The nanobody in this example covers a mostly helical surface of a bacterial DUF448 domain-containing protein. Two helical stretches and their adjoining loops present hydrophobic side chains and small alanines, bordered by arginines and acidic residues. All structures and outcomes here are computed, so each change in binding is a prediction rather than a measurement.

Target sequence: MSFARPSARAVHVPMRTCVGCRRRAPAAELLRVHRAGDGVLALGAGPGRGAWLCGEPSTLTCFDQAVRRRALARTLRAALSATELAELRATLEGRRLGGPTPEETKA

Starting nanobody: QVQLQESGGGLVQPGGSLRLSCAASGDTSGVYLVGWYRQSPGKQRELVATIDVIGSTNHVYSVKGRFTISRENAKNAWYLQMNSLKPEDTGVYYCHALEVTGDESWGQGTQVTVSS

Structure prediction before any mutation:
């Protein structure tokens, strides 16, 4: 198996597809979900296959759509329990990709 | 295979309160997310609030601070407490469950009317 190499002549922005809504976007704008070495679902960088989701404000909508489409389990090649999905959902809700912090919301 | 039934709707004056209930029958062990949606005449059904199996909640901006989704300890019923009701909250409210299999279940809906 070989990978197609991107052009080295330009700054290539790696593109990924959100498994919920199917939009292509730069990987830097998306959240990555993967299976960590112990099989636990984790966010962020790491080895292996990842599933990509839109960042805020669409993150939870796209996560739920990925469940409806069975795309999350398929992409990660893992059966996911209700508790595992809810825990991942809670983690996604708590992460903010460049969004305001509590201190940024006081006026 | 989950079946949902809503109750608690009715006619209420602006500023009033209602509590909607959603009762589930069947096996709820696969349900990971429950939501309340509403549909006003001539509009599309819209999300109001969600609660997951570990109790984490989300509310859309237009109801934040006025509506609260909650869950019964036995995980067979869910509620939407609606306070400070406004005429724009009028519509049919639906309970929705999303299972880990991707299966979705909807209730039949309960009418909420906010009018003088």
């Amino acid at each position: 198996m070989s990978f197609a190499r991107p052009s080295a002549r330009a700054v290539h922005v790696p593109m990924r597809t959100c498994v919920g809504c199917r939009r292509r976007a730069p990987a830097a704008e998306l959240l990555r979900v993967h299976r960590a070495g112990d099989g636990v679902l984790a966010l962020g960088a790491g080895p292996g296959r990842g599933a990509w989701l839109c960042g805020e404000p669409s993150t939870l909508t796209c996560f739920d759509q990925a469940v409806r489409r069975r795309a999350l389990a398929r992409t990660l090649r893992a059966a996911l329990s209700a508790t595992e999905l809810a825990e991942l959902r809670a983690t996604l809700e708590g992460r903010r990709l460049g969004g305001p912090t509590p201190e940024e919301t006081k006026a | 295979q989950v079946q949902l039934q809503e109750s608690g709707g009715g006619l209420v004056q602006p500023g009033g309160s209602l509590r909607l209930s959603c009762a589930a029958s069947g096996d709820t062990s696969g349900v990971y997310l429950v939501g309340w949606y509403r549909q006003s005449p001539g509009k599309q059904r819209e999300l109001v609030a969600t609660i997951d199996v570990i109790g984490s909640t989300n509310h859309v901006y237009s109801v934040k601070g006025r509506f609260t989704i909650s869950r019964e300890n036995a995980k067979n019923a869910w509620y939407l407490q609606m306070n400070s009701l406004k005429p724009e909250d009028t519509g049919v409210y639906y309970c929705h469950a999303l299972e880990v299999t991707g299966d979705e279940s909807w209730g039949q809906g309960t009418q909420v009317t906010v009018s003088s």

Numbering is sequential along each chain and follows no antibody scheme. In CDR1 of the starting binder, Y32 packs against target F63, V67, L85 and R89 and hydrogen-bonds to D64, while L33 rests on target D64 and R89. In CDR2, D52 and I54 cover target A86, and S56 hydrogen-bonds to target E93. In CDR3, L98 lies against target V67 and R68, V100 against target A82 and L85, and E104 forms a salt bridge with target R68. Each step makes a pair of substitutions in the running best, which is initially this design.

Step 1 makes Y32→A/V100→E, and predicted affinity is lower. The variant has no reliable pose, so only the old contacts can guide interpretation. Alanine removes the ring that spanned target F63, V67 and L85, and glutamate brings a charge to the nonpolar spot at target A82 and L85. Either could be costly.

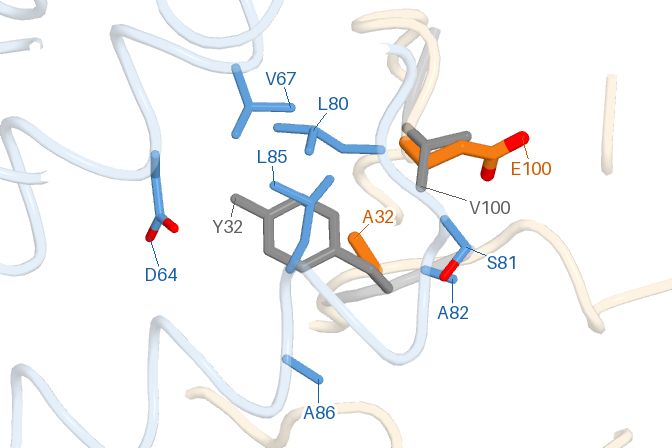
Y32→A/V100→E on the earlier pose near target V67, A82 and L85, with old side chains gray, new ones orange and target residues blue. Throughout, dashed lines are the polar contacts of just the one model drawn; only those that persist from model to model count as bonds in the text.

Step 2, Y32→E/L33→F, also scores below the running best and cannot be placed with confidence. Glutamate would put a negative charge beside target D64, the tyrosine's hydrogen-bond partner, while phenylalanine needs more room than the leucine against target D64 and R89.

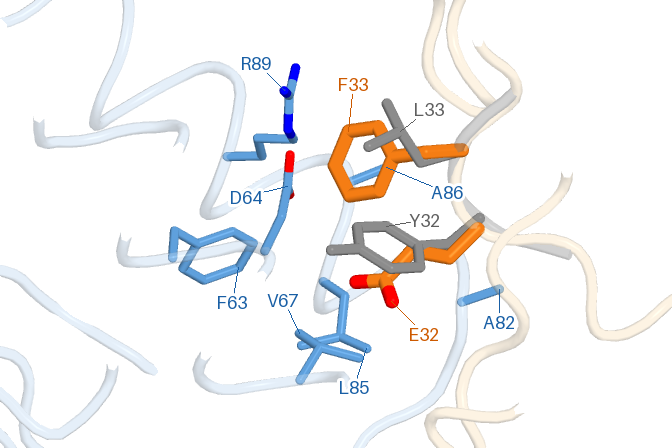
Y32→E/L33→F on the earlier pose, with target F63, D64 and R89.

With V31→I/N58→K in step 3, predicted affinity is essentially unchanged. Binder position 31 grazes target A82 with either side chain. N58 lies at the fringe of target L60 and E93, and the lysine only brushes L60, forming no salt bridge in this model. The starting design is retained.

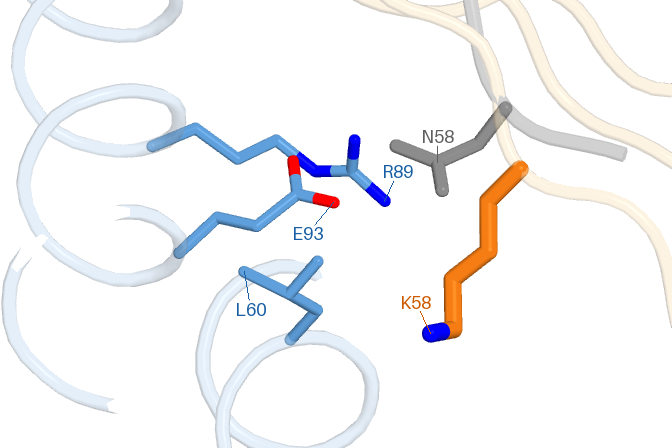
N58→K near target L60, R89 and E93.

The predicted effect of G30→Y/E104→D in step 4 is neutral, and the pair is set aside. The tyrosine finds no stable partner where glycine skimmed target A82. The shorter aspartate keeps the salt bridge to target R68 but loses the packing against it, suggesting that charge matters more than length here.

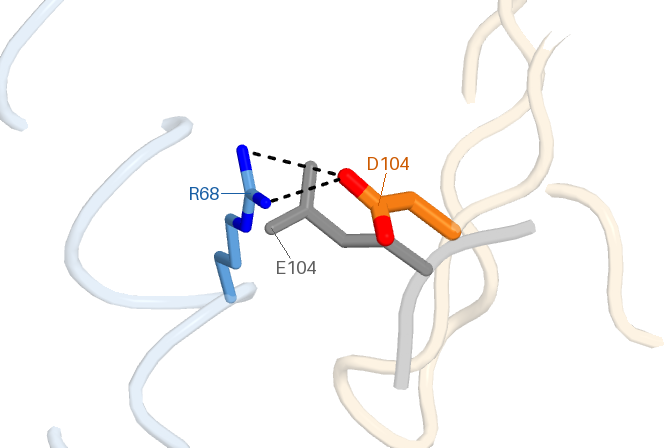
E104→D beside target R68.

Step 5 introduces V100→Y/G102→A, which is expected to reduce affinity and leaves the pose uncertain. Valine sits compactly on target A82 and L85, where a tyrosine ring may be too large. Binder G102 makes only glancing contact with target V67 and R68, and the role of its replacement cannot be separated.

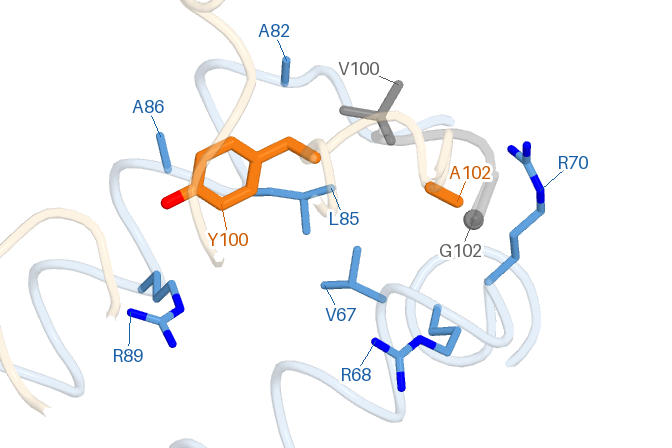
V100→Y/G102→A with target V67, R68, A82 and L85.

In step 6, S29→V/N58→L scores level with the running best and is not kept. Valine remains at the edge of target A82, and leucine scarcely reaches target L60. Added hydrophobicity presumably earns little when so little of it is buried.

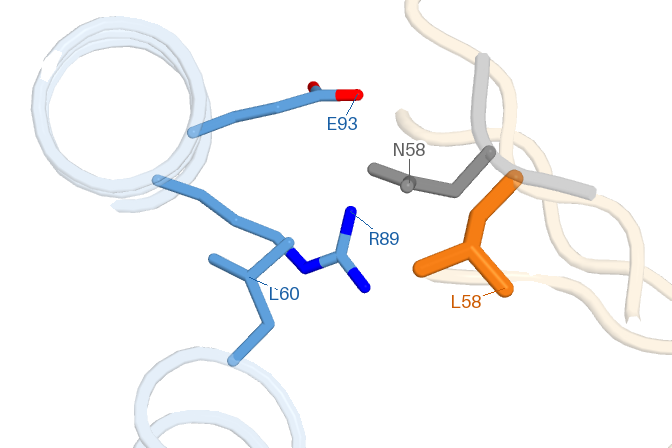
N58→L near target L60, R89 and E93.

Step 7, S29→T/G102→E, is inferior by the score and yields no dependable pose. Both original residues are peripheral, S29 near target A82 and G102 near target V67 and R68, so lost contacts do not explain the result. Since position 29 has just accepted the similarly shaped valine, the glutamate is the likelier cause.

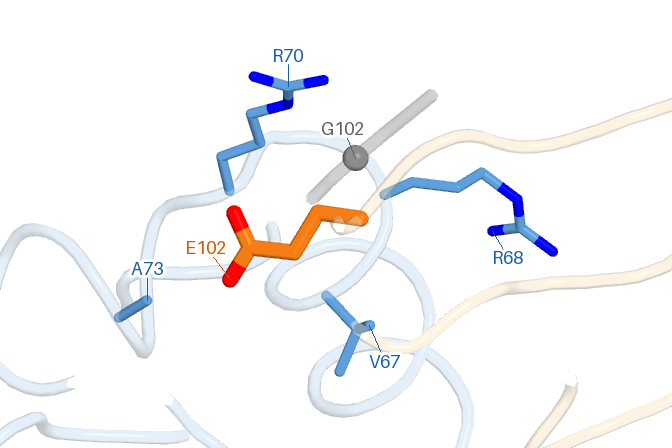
G102→E near target V67, R68 and R70.

For Y32→R/G102→R in step 8, the predicted effect is negative, with the binder's placement unresolved. An arginine would replace the ring on the hydrophobic patch around target V67 and L85, and another would approach target R68. Repulsion from this arginine-rich surface is plausible.

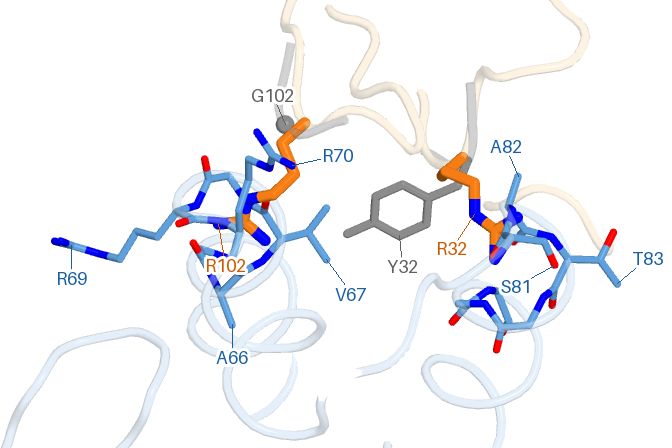
Y32→R/G102→R on the earlier pose, with target V67, R68, R70 and L85.

Step 9 tries Y32→R/G102→Q, and predicted affinity is again lower. An uncharged residue at binder position 102 does not restore a credible pose. Suspicion falls on the shared arginine, which would lie near target R89 and nonpolar side chains, although glutamine may carry its own cost.

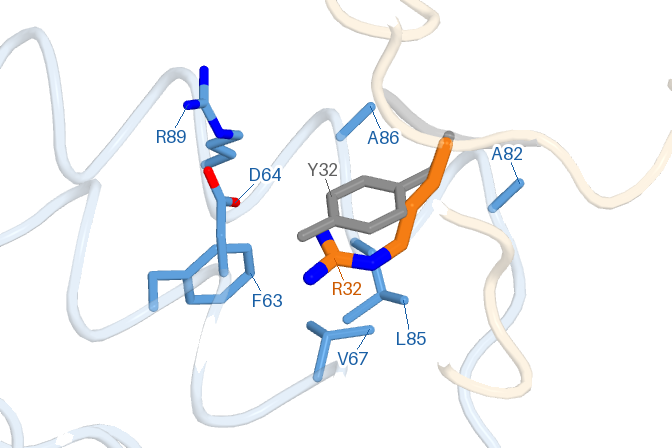
Y32→R on the earlier pose, with target F63, D64, V67 and R89.

The pair in step 10, S29→Y/L33→K, scores below the running best, and no trustworthy complex emerges. S29 had little contact to lose. L33, however, packs on target D64 and R89, and a lysine there might be repelled by the arginine even while the aspartate attracts it.

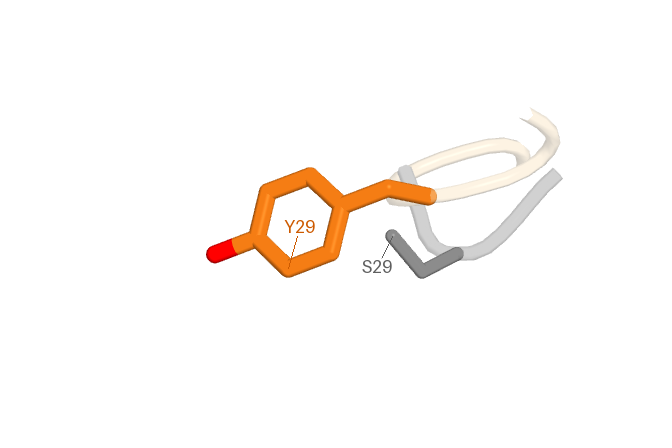
S29→Y on the earlier pose, with no target residue close enough to be drawn.

Step 11 makes Y32→I/N58→G, which is expected to reduce affinity and leaves the binding mode in doubt. Isoleucine is hydrophobic but lacks the ring's reach and the hydroxyl that can bond to target D64. Glycine removes only marginal contacts with target L60 and E93, though it may loosen the binder's backbone.

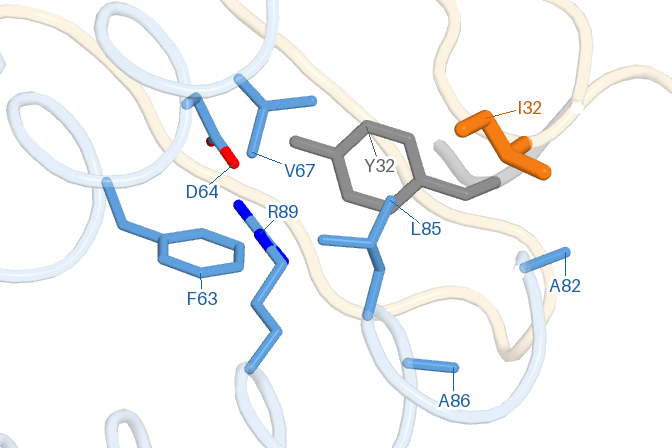
Y32→I with target F63, D64, V67 and L85.

In step 12, Y32→T/I54→F is inferior by the score, with no well-defined pose. Threonine has a hydroxyl but is probably too short to reproduce the tyrosine's bond to target D64, and phenylalanine may crowd target A86. The starting design remains the running best.

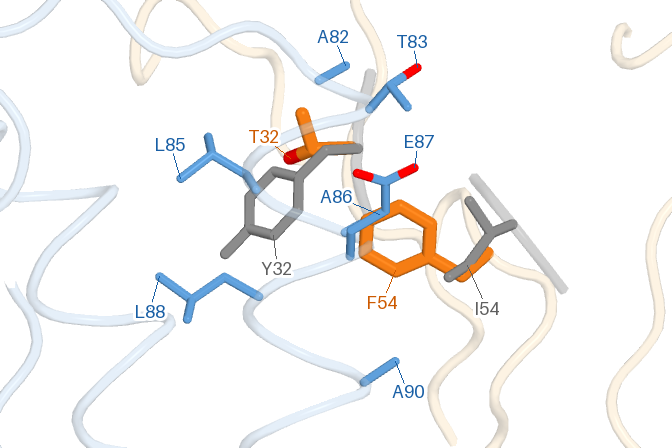
Y32→T/I54→F on the earlier pose, with target A82, L85, A86 and E87.

Step 13 introduces T28→I/S56→Y, and predicted affinity is higher. Binder position 28 has no steady contact before or after. At position 56, the serine's hydrogen bond to target E93 gives way to tyrosine packing against the same residue. The broader contact is the likelier source of the gain, though it is not tested alone.

Both substitutions enter the running best. In its model, binder N58 hydrogen-bonds to target E93, I54 extends to target E87, and Y32 packs on target A82 in place of R89.

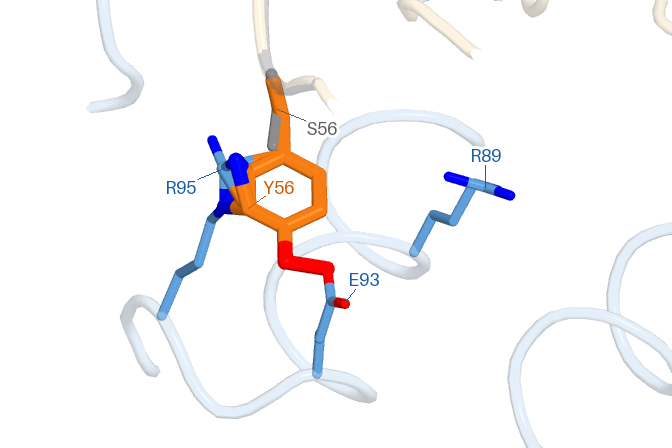
S56→Y with target R89, E93 and R95, the old binder laid onto the new pose.

Step 14, I54→G/Y56→S, scores far below this new running best. Glycine gives up the packing on target A86 and E87, leaving only a faint touch on A86, and serine returns to its hydrogen bond with target E93. The size of the drop suggests that CDR2 needs bulk against this helix, but the two losses cannot be apportioned.

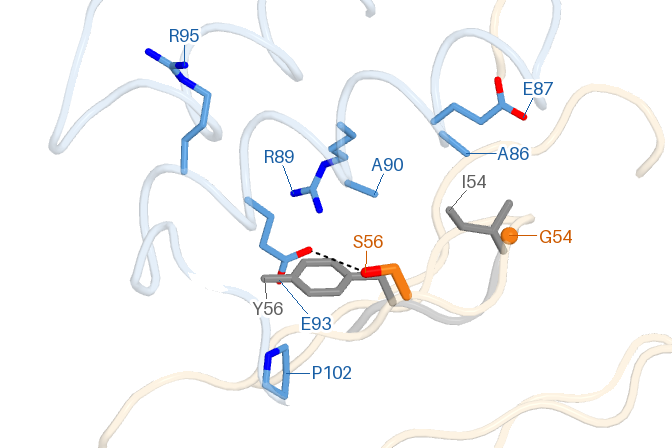
I54→G/Y56→S with target A86, E87 and E93.

With Y56→L/N58→H in step 15, the predicted effect is negative. Leucine packs on target A90 rather than E93, and histidine loses the asparagine's hydrogen bond without finding another partner. Neither position now engages target E93, which may account for the decline.

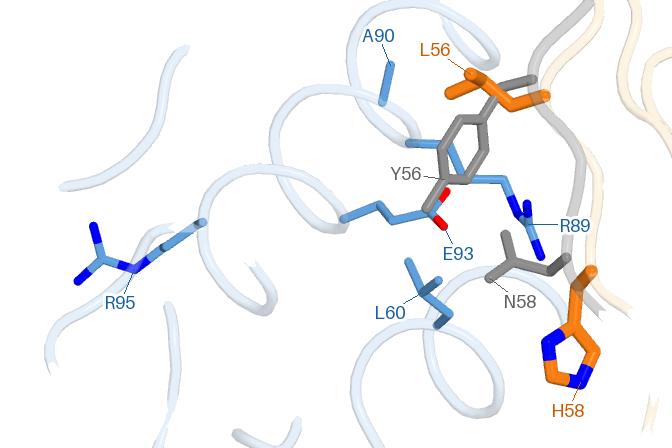
Y56→L/N58→H with target L60, A90 and E93.

Step 16 makes L33→F/V100→A, and predicted affinity is lower. Phenylalanine packs on target R89 as leucine did. Alanine keeps target A82 but no longer reaches S81 or L85, so the visible loss is at binder position 100. Together with steps 1 and 5, this is consistent with a site suited to a medium-sized nonpolar side chain.

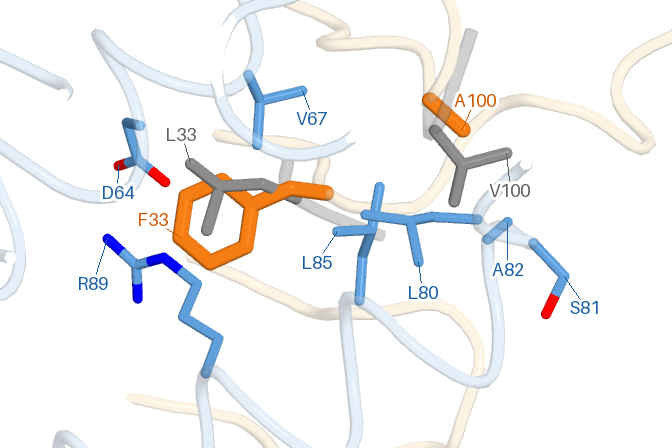
L33→F/V100→A with target S81, A82, L85 and R89.

In step 17, Y32→A/G102→H scores about the same as the running best. Alanine retains only target A82, giving up F63, V67, L85 and the hydrogen bond to D64. Histidine, in contrast, hydrogen-bonds to the backbone of target V67 and both packs against and hydrogen-bonds to target R70.

The pose also shifts. Binder T50 now packs on and hydrogen-bonds to target D64, and binder D52 meets target R89, while binder I54, N58 and L98 lose their contacts with target E87, E93 and D64, respectively. The new interactions appear to offset the missing ring, so neither Y32 nor G102 is indispensable. The variant is not carried forward.

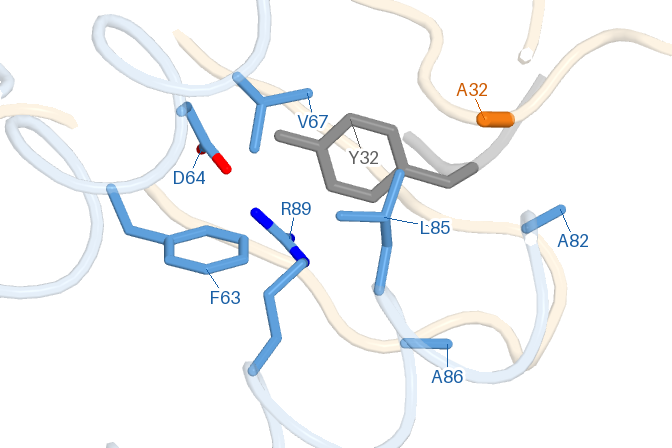
Y32→A with target F63, D64, V67, A82 and L85.

Step 18, S29→W/V31→W, is expected to reduce affinity. W29 has no lasting contact, and W31 merely skims target A82, as valine did. Meanwhile binder Y32 loses target F63 and gains A86. The large rings may disturb the position of CDR1 while adding little interface of their own.

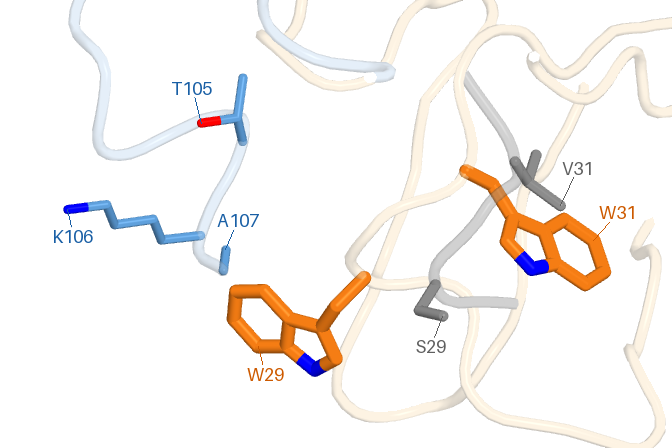
S29→W/V31→W with target T105, K106 and A107, the old binder laid onto the new pose.

Step 19 makes D52→T/N58→K, and predicted affinity is much higher. Lysine replaces the asparagine's hydrogen bond to target E93 with a salt bridge. Threonine only grazes target A86 and R89, where aspartate packed on A86, but it removes a negative charge from beside a helix bearing target E87 and E93. The same lysine formed no bridge and brought no gain in step 3, so its value probably depends on its surroundings, such as binder T52 or Y56. Both substitutions are kept.

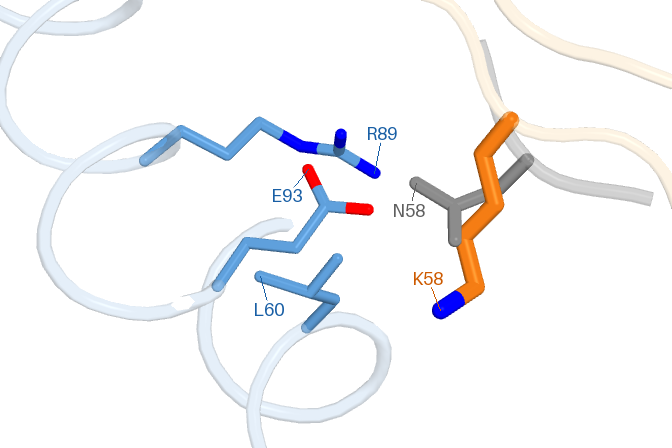
N58→K with target L60, R89 and E93.

The best design overall therefore carries T28→I/D52→T/S56→Y/N58→K. It scores far above the starting nanobody, and its interface is predicted with confidence.

Final nanobody: QVQLQESGGGLVQPGGSLRLSCAASGDISGVYLVGWYRQSPGKQRELVATITVIGYTKHVYSVKGRFTISRENAKNAWYLQMNSLKPEDTGVYYCHALEVTGDESWGQGTQVTVSS

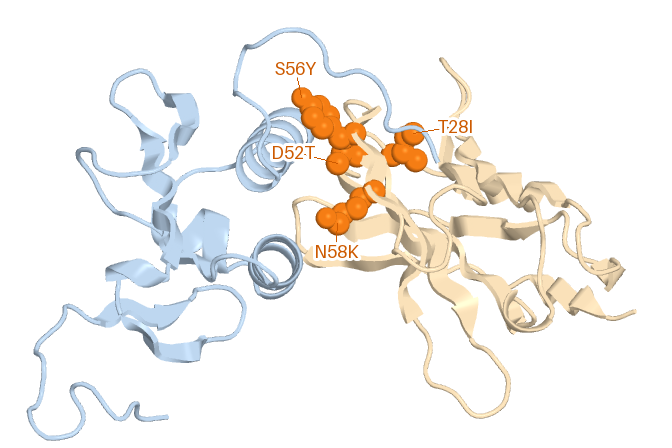
The final complex, with the target pale blue, the binder pale orange and side chains that differ from the start as orange spheres.

On this target, the predictions favor a hydrophobic center with complementary charges at its edges. Binder Y32 covers target F63, V67, A82 and L85 and hydrogen-bonds to D64, while a compact nonpolar residue, V100, fits against target S81, A82 and L85. Binder L33 and L98 flank target D64, reaching R89 and R68, respectively.

Along the other helix, the models prefer substantial side chains in CDR2. Binder V53 rests on target A82, I54 on target A86 and E87, and Y56, in the final pose, on target A90 and R95. Lysine at binder position 58, accompanied by a neutral threonine at 52, pairs with target E93. In CDR3, acidic residues suit the target's arginines: E104 pairs with R68 and D103 with R70, which also hydrogen-bonds to the backbone of binder T101.

The predictions argue against charged residues at binder positions 32, 100 and 102, against shrinking 54 and 56 together, and against removing Y32 without compensating contacts. Bulky additions at 29 to 31 offer no predicted benefit. Because every substitution was tested in a pair, these preferences are best read as applying to combinations of residues.